# Minibinder substitutions against ribosomal protein eS4

The target is small ribosomal subunit protein eS4 from Caldivirga maquilingensis.

Target sequence: MTHLRRSTSPEWWPVERKGAPWSIKPSPGPHPANSSIPLAVLLRDVFHYAKTLREARLIIGKGYVKVDGKVRRDYKYPVGLMDVIELTPINEYYRIIPDPVNFLRPIRIDKSEAGVKVCRIEDKTMVKAGKIQLNLHDGRNIIVDQDEGRKYETLGSVVVNLEDGKLMDYYPMQPNQYVIAFNGVNVGRHGTLINWVRSFRKRDAIATVKAKDSEFRTVLNYLLVIGKESPVVKVTE

Starting binder: DDEEERAEAERYLAEAKRLEREEGMSPEQAFLFRVLYLRFDGNEEEILRDPEFRRLLEELIEALRRR

Here is the predicted structure of the unmutated complex.
Amino acid sequence: MTHLRRSTSPEWWPVERKGAPWSIKPSPGPHPANSSIPLAVLLRDVFHYAKTLREARLIIGKGYVKVDGKVRRDYKYPVGLMDVIELTPINEYYRIIPDPVNFLRPIRIDKSEAGVKVCRIEDKTMVKAGKIQLNLHDGRNIIVDQDEGRKYETLGSVVVNLEDGKLMDYYPMQPNQYVIAFNGVNVGRHGTLINWVRSFRKRDAIATVKAKDSEFRTVLNYLLVIGKESPVVKVTE
Amino acid sequence: DDEEERAEAERYLAEAKRLEREEGMSPEQAFLFRVLYLRFDGNEEEILRDPEFRRLLEELIEALRRR
């Protein structure tokens, strides 16, 4: 079936190769500036759905773009790993995934996939009344009861329902989980986590991942768990 | 029949490309056209084969002609 491709711009468009995507600074937001794409850059320089910044700002300002189910009108809004993009006038849905060429890239997804997001747990803290707060890689904070919170560990991933913000599933960072690298020289590679060499800090451990035809090693902190035996979200076109 | 529809779609596609290049579309119309066009990575053979794209392209051009 037809795939969204980003290999070449149409010849008939007056494409300028100057102006790096990072010339537009992202606003403060859920994703760090050095690992995010401003929304206008996404539309103009990645999708090529807008020819100029002025066009991108108009489209965004009219509320035609949702990020994670919410309309965003800030043209500098930072878009990052695993974010779901919706172009509402045409009902097109995309997920931002790791990419070996562009670091992050949108892939088209079905509407049925657009309501969920896989997020890594970055921190786990005690908050009021003994409840546990989970801080996710995209800036979300989820509060759970103390008993429920015991099962969640940092570097594991949760599946978030984007409609109501509730947790749907959990995949710990452990052997035999399916992982994707979102940083380092192996960005975009994915496969089954085999093991890691113990290190003073767990995040610094060197993990071995079994990809389809090869193995690769990367820092454990560069991996996102995206499922148990297979990915629960689309990671290729 | 099918060749007539294809020839008409080719004319609509050529007109849409001209209007987009010459800024004869609103930003919203240009956005819609670009999303539809790039769905096929600019492969016009595939574009002209898809009945849904033909329909949307025709609707866009007819709307532009009525203003």
């Amino acid at each position: 079936m037809t795939h969204l491709r980003r290999s070449t711009s149409p010849e008939w468009w007056p494409v300028e190769r100057k102006g790096a995507p990072w010339s537009i600074k992202p606003s403060p937001g859920p994703h760090p500036a050095n690992s995010s794409i401003p929304l206008a850059v996404l539309l103009r320089d990645v999708f090529h759905y807008a020819k100029t910044l002025r066009e991108a700002r108009l489209i965004i300002g009219k509320g035609y773009v949702k990020v994670d189910g919410k309309v965003r009108r800030d043209y500098k809004y930072p878009v990052g790993l695993m974010d779901v993009i919706e172009l509402t006038p045409i009902n097109e849905y995309y997920r931002i995934i790791p990419d070996p060429v562009n670091f992050l890239r949108p892939i088209r997804i079905d509407k049925s996939e657009a309501g969920v997001k896989v997020c890594r747990i970055e921190d786990k803290t005690m908050v009021k009344a003994g409840k546990i707060q989970l801080n996710l890689h995209d800036g979300r904070n989820i509060i759970v009861d103390q008993d429920e919170g015991r099962k969640y560990e940092t570097l594991g991933s949760v599946v978030v329902n984007l409609e109501d913000g509730k947790l749907m599933d959990y995949y710990p960072m452990q052997p035999n989980q399916y992982v994707i690298a979102f940083n380092g020289v192996n960005v975009g590679r994915h496969g089954t986590l085999i093991n890691w060499v113990r290190s003073f800090r767990k995040r610094d451990a060197i993990a071995t991942v079994k990809a389809k035809d090869s193995e690769f090693r990367t820092v454990l902190n560069y991996l996102l768990v995206i499922g148990k035996e297979s990915p629960v979200v689309k990671v290729t076109e | 029949d099918d060749e007539e529809e294809r020839a008409e779609a080719e004319r609509y596609l050529a007109e849409a490309k001209r209007l987009e290049r010459e800024e004869g579309m609103s930003p919203e119309q240009a956005f819609l056209f670009r999303v539809l066009y790039l769905r096929f990575d600019g492969n016009e053979e595939e574009i002209l084969r898809d009945p849904e794209f033909r329909r949307l392209l025709e609707e866009l051009i007819e709307a532009l002609r009525r203003r």

All structures and outcomes here come from calculation, not from laboratory measurement.

## L to V at position 38

The first candidate shortens a hydrophobic side chain in binder helix 2. The starting design has no reliable placement on the target, so L38 has no assignable partners. Predicted binding is equally poor with valine, and the starting design remains the current lead.

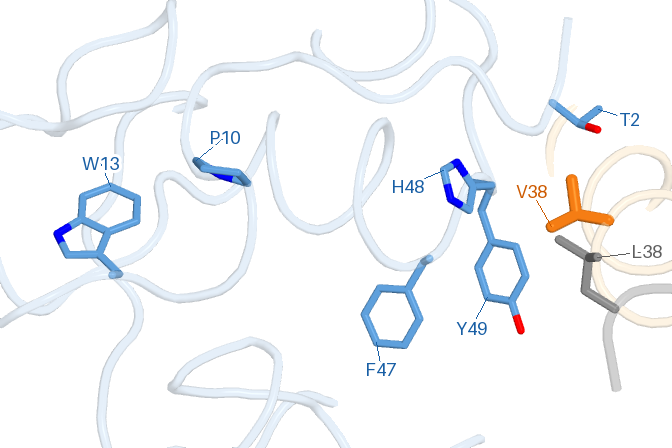
L to V at position 38 near target F47, H48 and Y49, with the old side chain gray, the new one orange and target residues blue. Each close-up shows one of several predicted models, with close polar atoms joined by dashes; the text follows the consensus of the predictions, so the two can differ.

## R to Q at position 39

This substitution removes a positive charge from helix 2, again with no defined contacts to lose. The prediction is no better: the binder still cannot be placed, and R39 stays.

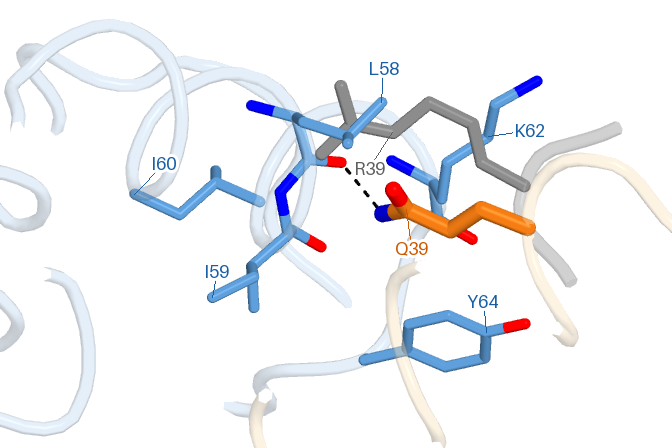
R to Q at position 39, with the old binder overlaid on the new pose near target L58, I59 and Y64.

## R to I at position 34

Another helix 2 arginine without established partners becomes a branched hydrophobic residue. The calculation rates this just as poorly, finding no dependable binding mode, and the current lead stands.

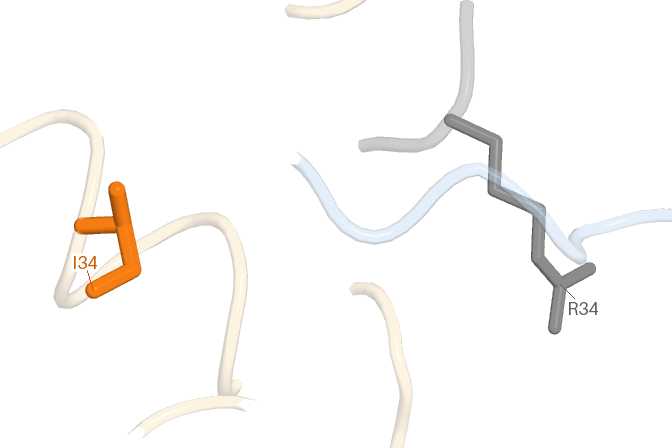
R to I at position 34, old binder overlaid on the new pose, with no target residue in range.

## E to D at position 20 and L to I at position 32

An acidic side chain in helix 1 shortens, and a helix 2 leucine becomes its isomer. Neither old residue has assignable contacts. The modelled interface improves greatly, making this candidate the current lead.

Binder D20 hydrogen-bonds to target W12 and W13, rests against W12 and has a backbone hydrogen bond with target K51. Binder I32 lies against target P89 and I90. Polar anchoring and hydrophobic fit may both help settle the binder, but neither substitution can be credited separately.

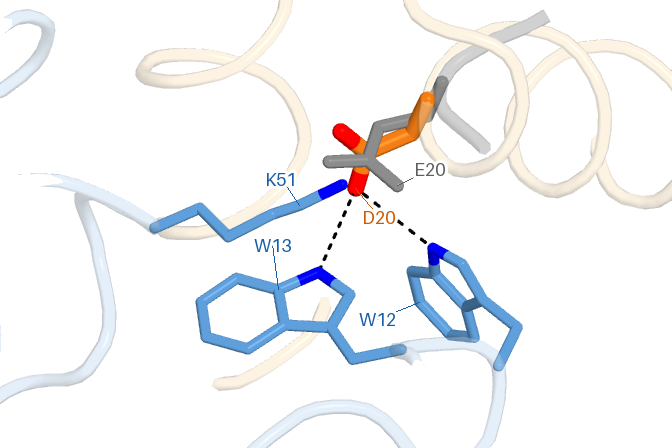
E to D at position 20, with target W12, W13 and K51.

## L to W at position 38

Binder L38, which now touches target H48 and Y49, becomes a large aromatic residue. Predicted binding is essentially unchanged, so leucine stays.

The tryptophan keeps target Y49, reaches target R6 through P10 and makes a backbone hydrogen bond with target R108. Meanwhile, binder D20 and R21 lose their packing against target W12, so gains and losses may cancel.

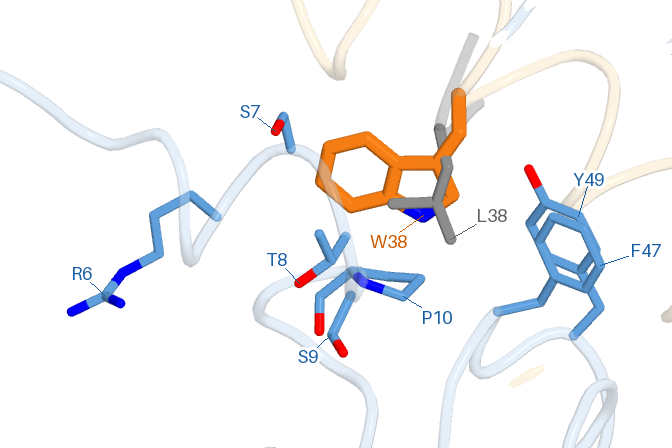
L to W at position 38, with target R6 through P10, F47 and Y49.

## F to L at position 31

In helix 2, F31 sits among target Y49, I59, Y64, L87 and P89. With leucine in its place, predicted binding is stronger, and this candidate becomes the current lead.

L31 retains only target Y49 and P89, while binder E28 trades a salt bridge with target K62 for contact with P89. The smaller side chain may let the helix seat more comfortably, though the contacts alone do not explain the gain.

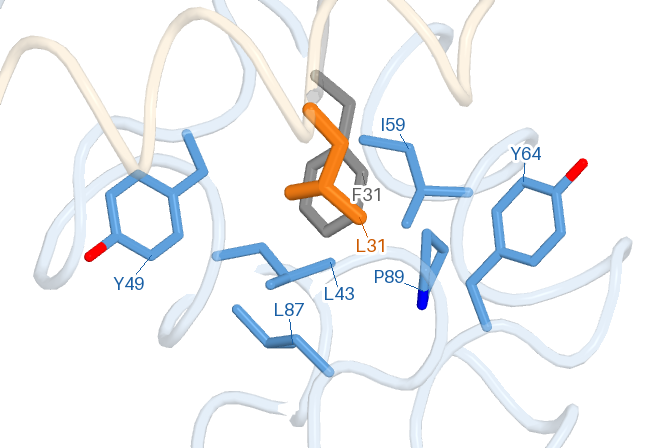
F to L at position 31, with target Y49, I59, Y64, L87 and P89.

## L to V at position 38, in the current lead

Valine again replaces L38, this time where the leucine touches target H48 and Y49. The substitution is predicted to weaken binding and is dropped. V38 keeps Y49 but loses H48, suggesting that it is too short to cover this patch.

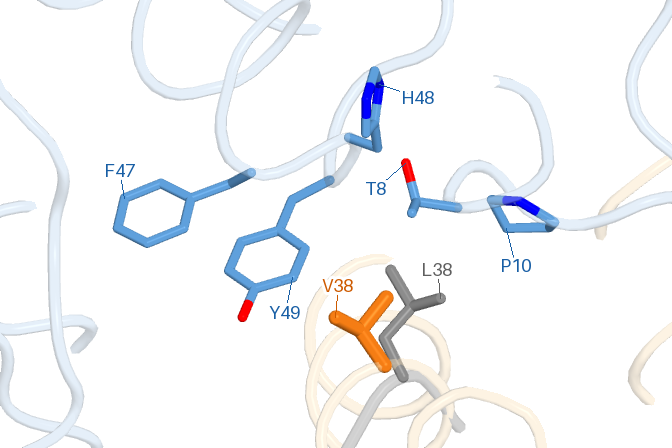
L to V at position 38, with target P10, H48 and Y49.

## D to G at position 41 and F to S at position 53

Neither D41, in a binder loop, nor F53, in helix 4, touches the target consistently. Shrinking both leaves predicted binding about the same, and the pair is not kept.

The new residues also lack lasting contacts, but the binder shifts. Its D20 exchanges a backbone hydrogen bond with target K51 for a salt bridge, and its I32 leaves target P89, apparently with no net benefit.

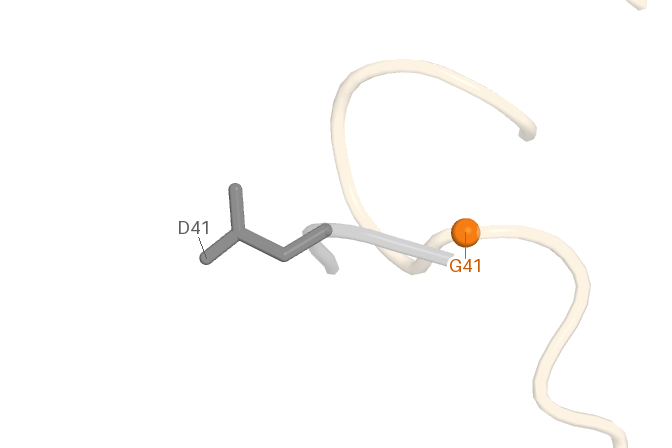
D to G at position 41, old binder overlaid on the new pose, with no target residue nearby.

## K to R at position 17

K17 in helix 1 lies against target W12, and arginine preserves its charge. The modelled interface deteriorates sharply, so lysine is retained. The binder no longer has a reliable placement, perhaps because the broad guanidinium group fits poorly beside the tryptophan ring.

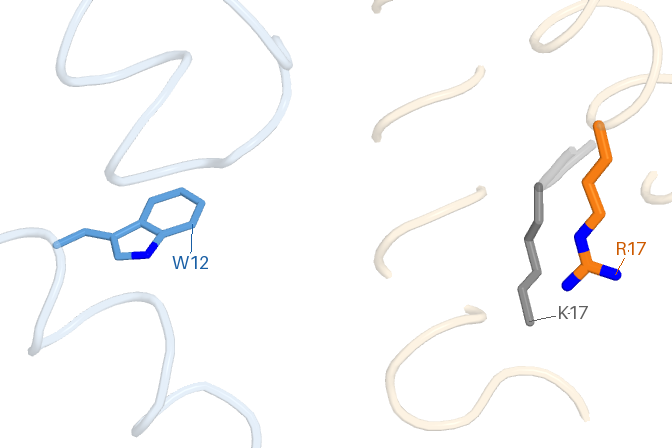
K to R at position 17, with target W12.

## D to E at position 41

The binder's loop aspartate, which has no regular target partner, gains a methylene group. Predicted binding is effectively unchanged, and the current lead stands. E41 reaches target R5 and forms a salt bridge, but such a pair may be worth little if exposed to water.

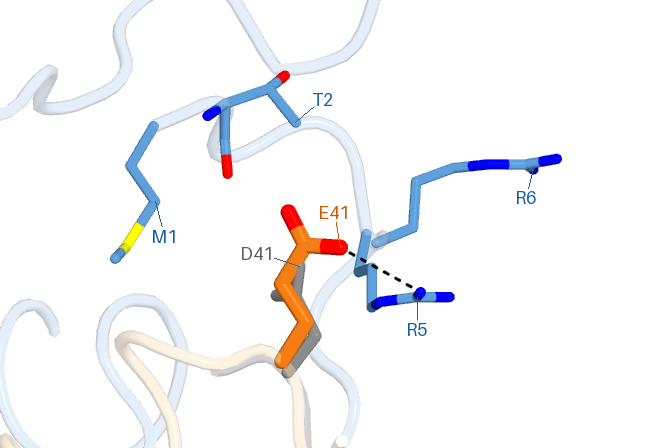
D to E at position 41, with target M1, T2, R5 and R6.

## D to F at position 20 and E to F at position 28

Two binder acids become aromatic. D20 hydrogen-bonds with target W12, W13 and K51, while E28 in helix 2 touches target Y64 and P89. The calculation strongly disfavors the pair, which is discarded.

No dependable binding mode remains. Losing the D20 carboxylate is a plausible cause, although added bulk at either site could contribute.

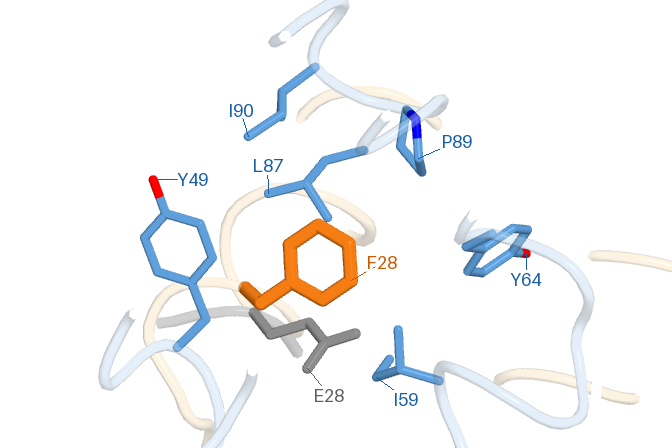
E to F at position 28, old binder overlaid on the new pose, with target Y49, Y64 and P89.

## V to Q at position 35

V35 in helix 2 nestles against target Y49, I90 and E92, and glutamine is longer and polar. Predicted binding is reduced, so valine stays.

Q35 hydrogen-bonds to target E92 and the backbone of I90 but loses Y49. The binder shifts, separating its P27 from target L58 and its L31 from target P89. The new hydrogen bonds apparently do not repay the lost hydrophobic packing.

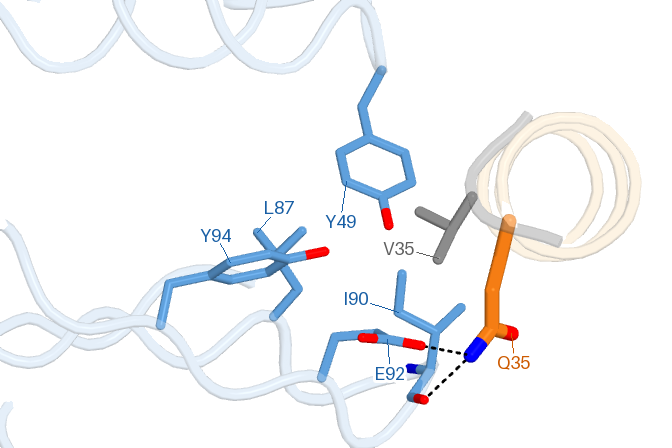
V to Q at position 35, with target Y49, I90 and E92.

## D to V at position 20 and R to I at position 34

Binder D20 supplies hydrogen bonds to the target tryptophans. Binder R34 lies along target W13, Y49 and the like-charged K51, hydrogen-bonds to the Y49 backbone and forms a salt bridge with target E55. With both made hydrophobic, predicted binding is far weaker, and neither substitution is kept.

The binder cannot be placed reliably, probably because these polar links are gone, though the two effects cannot be separated.

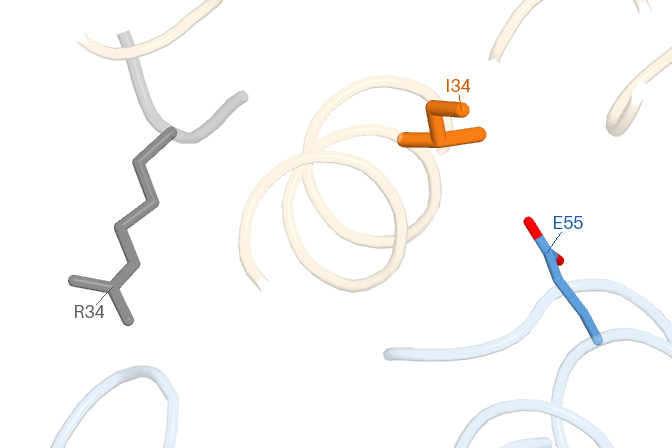
R to I at position 34, old binder overlaid on the new pose, with target E55.

## P to A at position 27

P27, early in helix 2, touches target L58. The calculation is indifferent to alanine here, and proline remains. A27 also reaches target L58, suggesting that this contact does not require the ring.

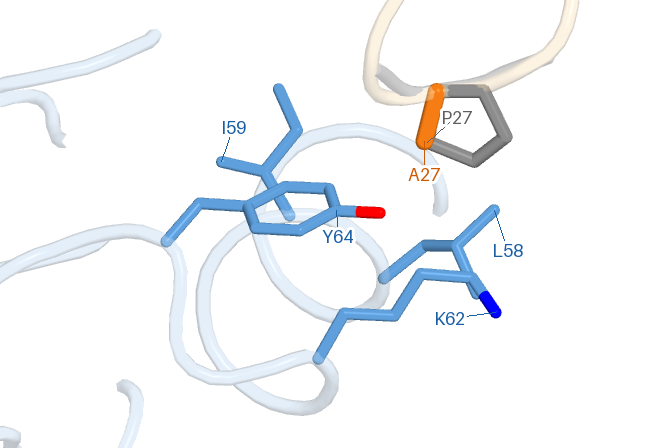
P to A at position 27, with target L58, I59, K62 and Y64.

## R to V at position 34 and R to Y at position 39

This candidate replaces binder R34, with its links to target Y49 and E55, and binder R39, which pairs with target E92 near the positive target R108. The modelled interface deteriorates severely, and both arginines stay. No trustworthy arrangement emerges, possibly because neither replacement can form a salt bridge.

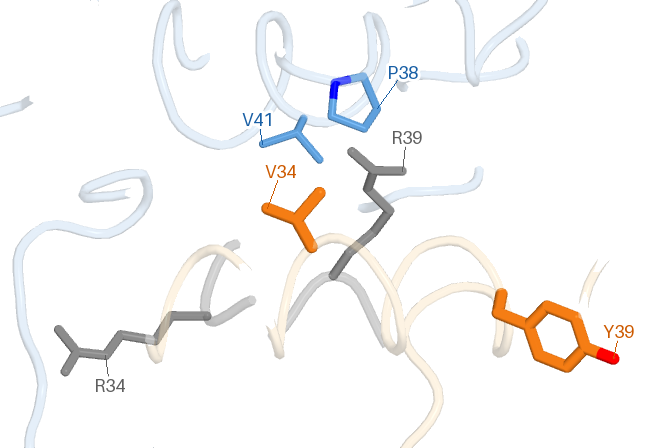
R to V at position 34 and R to Y at position 39, old binder overlaid on the new pose, with target P38 and V41.

## R to W at position 34

Here binder R34 alone changes, at its site among target W13, Y49, K51 and E55. Tryptophan is predicted to weaken binding greatly and is not adopted. The binder again loses its defined placement, suggesting that bulk cannot replace arginine's flexible reach, charge and hydrogen bonding.

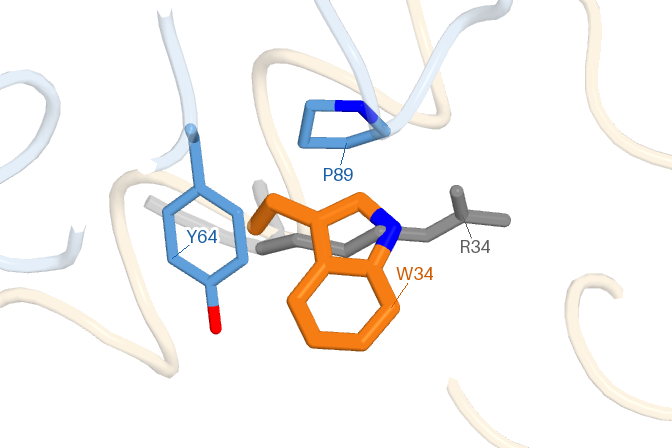
R to W at position 34, old binder overlaid on the new pose, with target Y64 and P89.

## E to D at position 23

E23, in a binder loop, only grazes target K51. The shorter acid is slightly favored by the calculation and is carried forward. D23 forms a salt bridge with target K51, but also sits near the negative target E55, which may limit the gain.

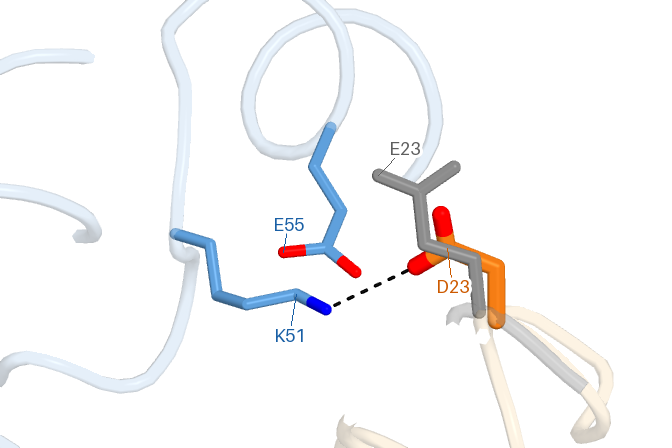
E to D at position 23, with target K51 and E55.

## The final design and what the target wants

The best design overall is: DDEEERAEAERYLAEAKRLDREDGMSPEQALIFRVLYLRFDGNEEEILRDPEFRRLLEELIEALRRR

It carries D20, D23, L31 and I32 in place of the original residues. Predicted binding is far stronger than at the start, with moderate confidence in the modelled interface.

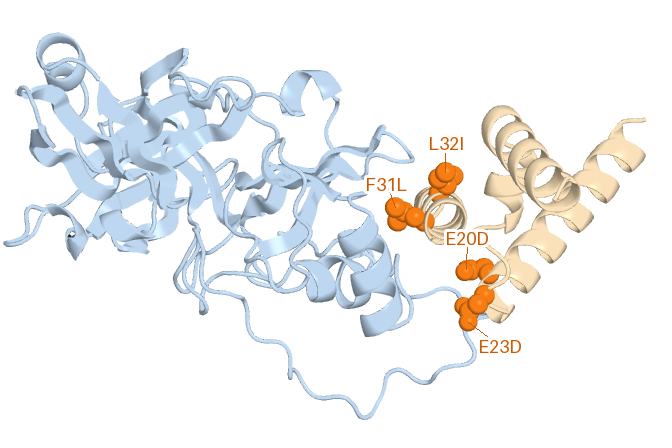
The final complex, with the target pale blue, the binder pale orange and the substituted side chains as orange spheres.

The predictions favor medium-sized aliphatic residues along binder helix 2. L31, I32, V35 and L38 together cover target H48, Y49, P89 and I90. Phenylalanine at 31, glutamine at 35 and valine at 38 are less favorable, and tryptophan at 38 brings no advantage.

Around this patch, the predictions favor specific charged binder residues: K17 against target W12, D20 hydrogen-bonding to that tryptophan, R34 linking target Y49 and E55, and, by a small margin, D23 beside target K51. Binder R39 pairs with target E92, though its own contribution is not isolated. Binder positions 27, 41 and 53 tolerate the substitutions tried. The changes to avoid, by these calculations, are arginine at 17, tryptophan at 34, and paired hydrophobic substitutions that remove D20 or R34.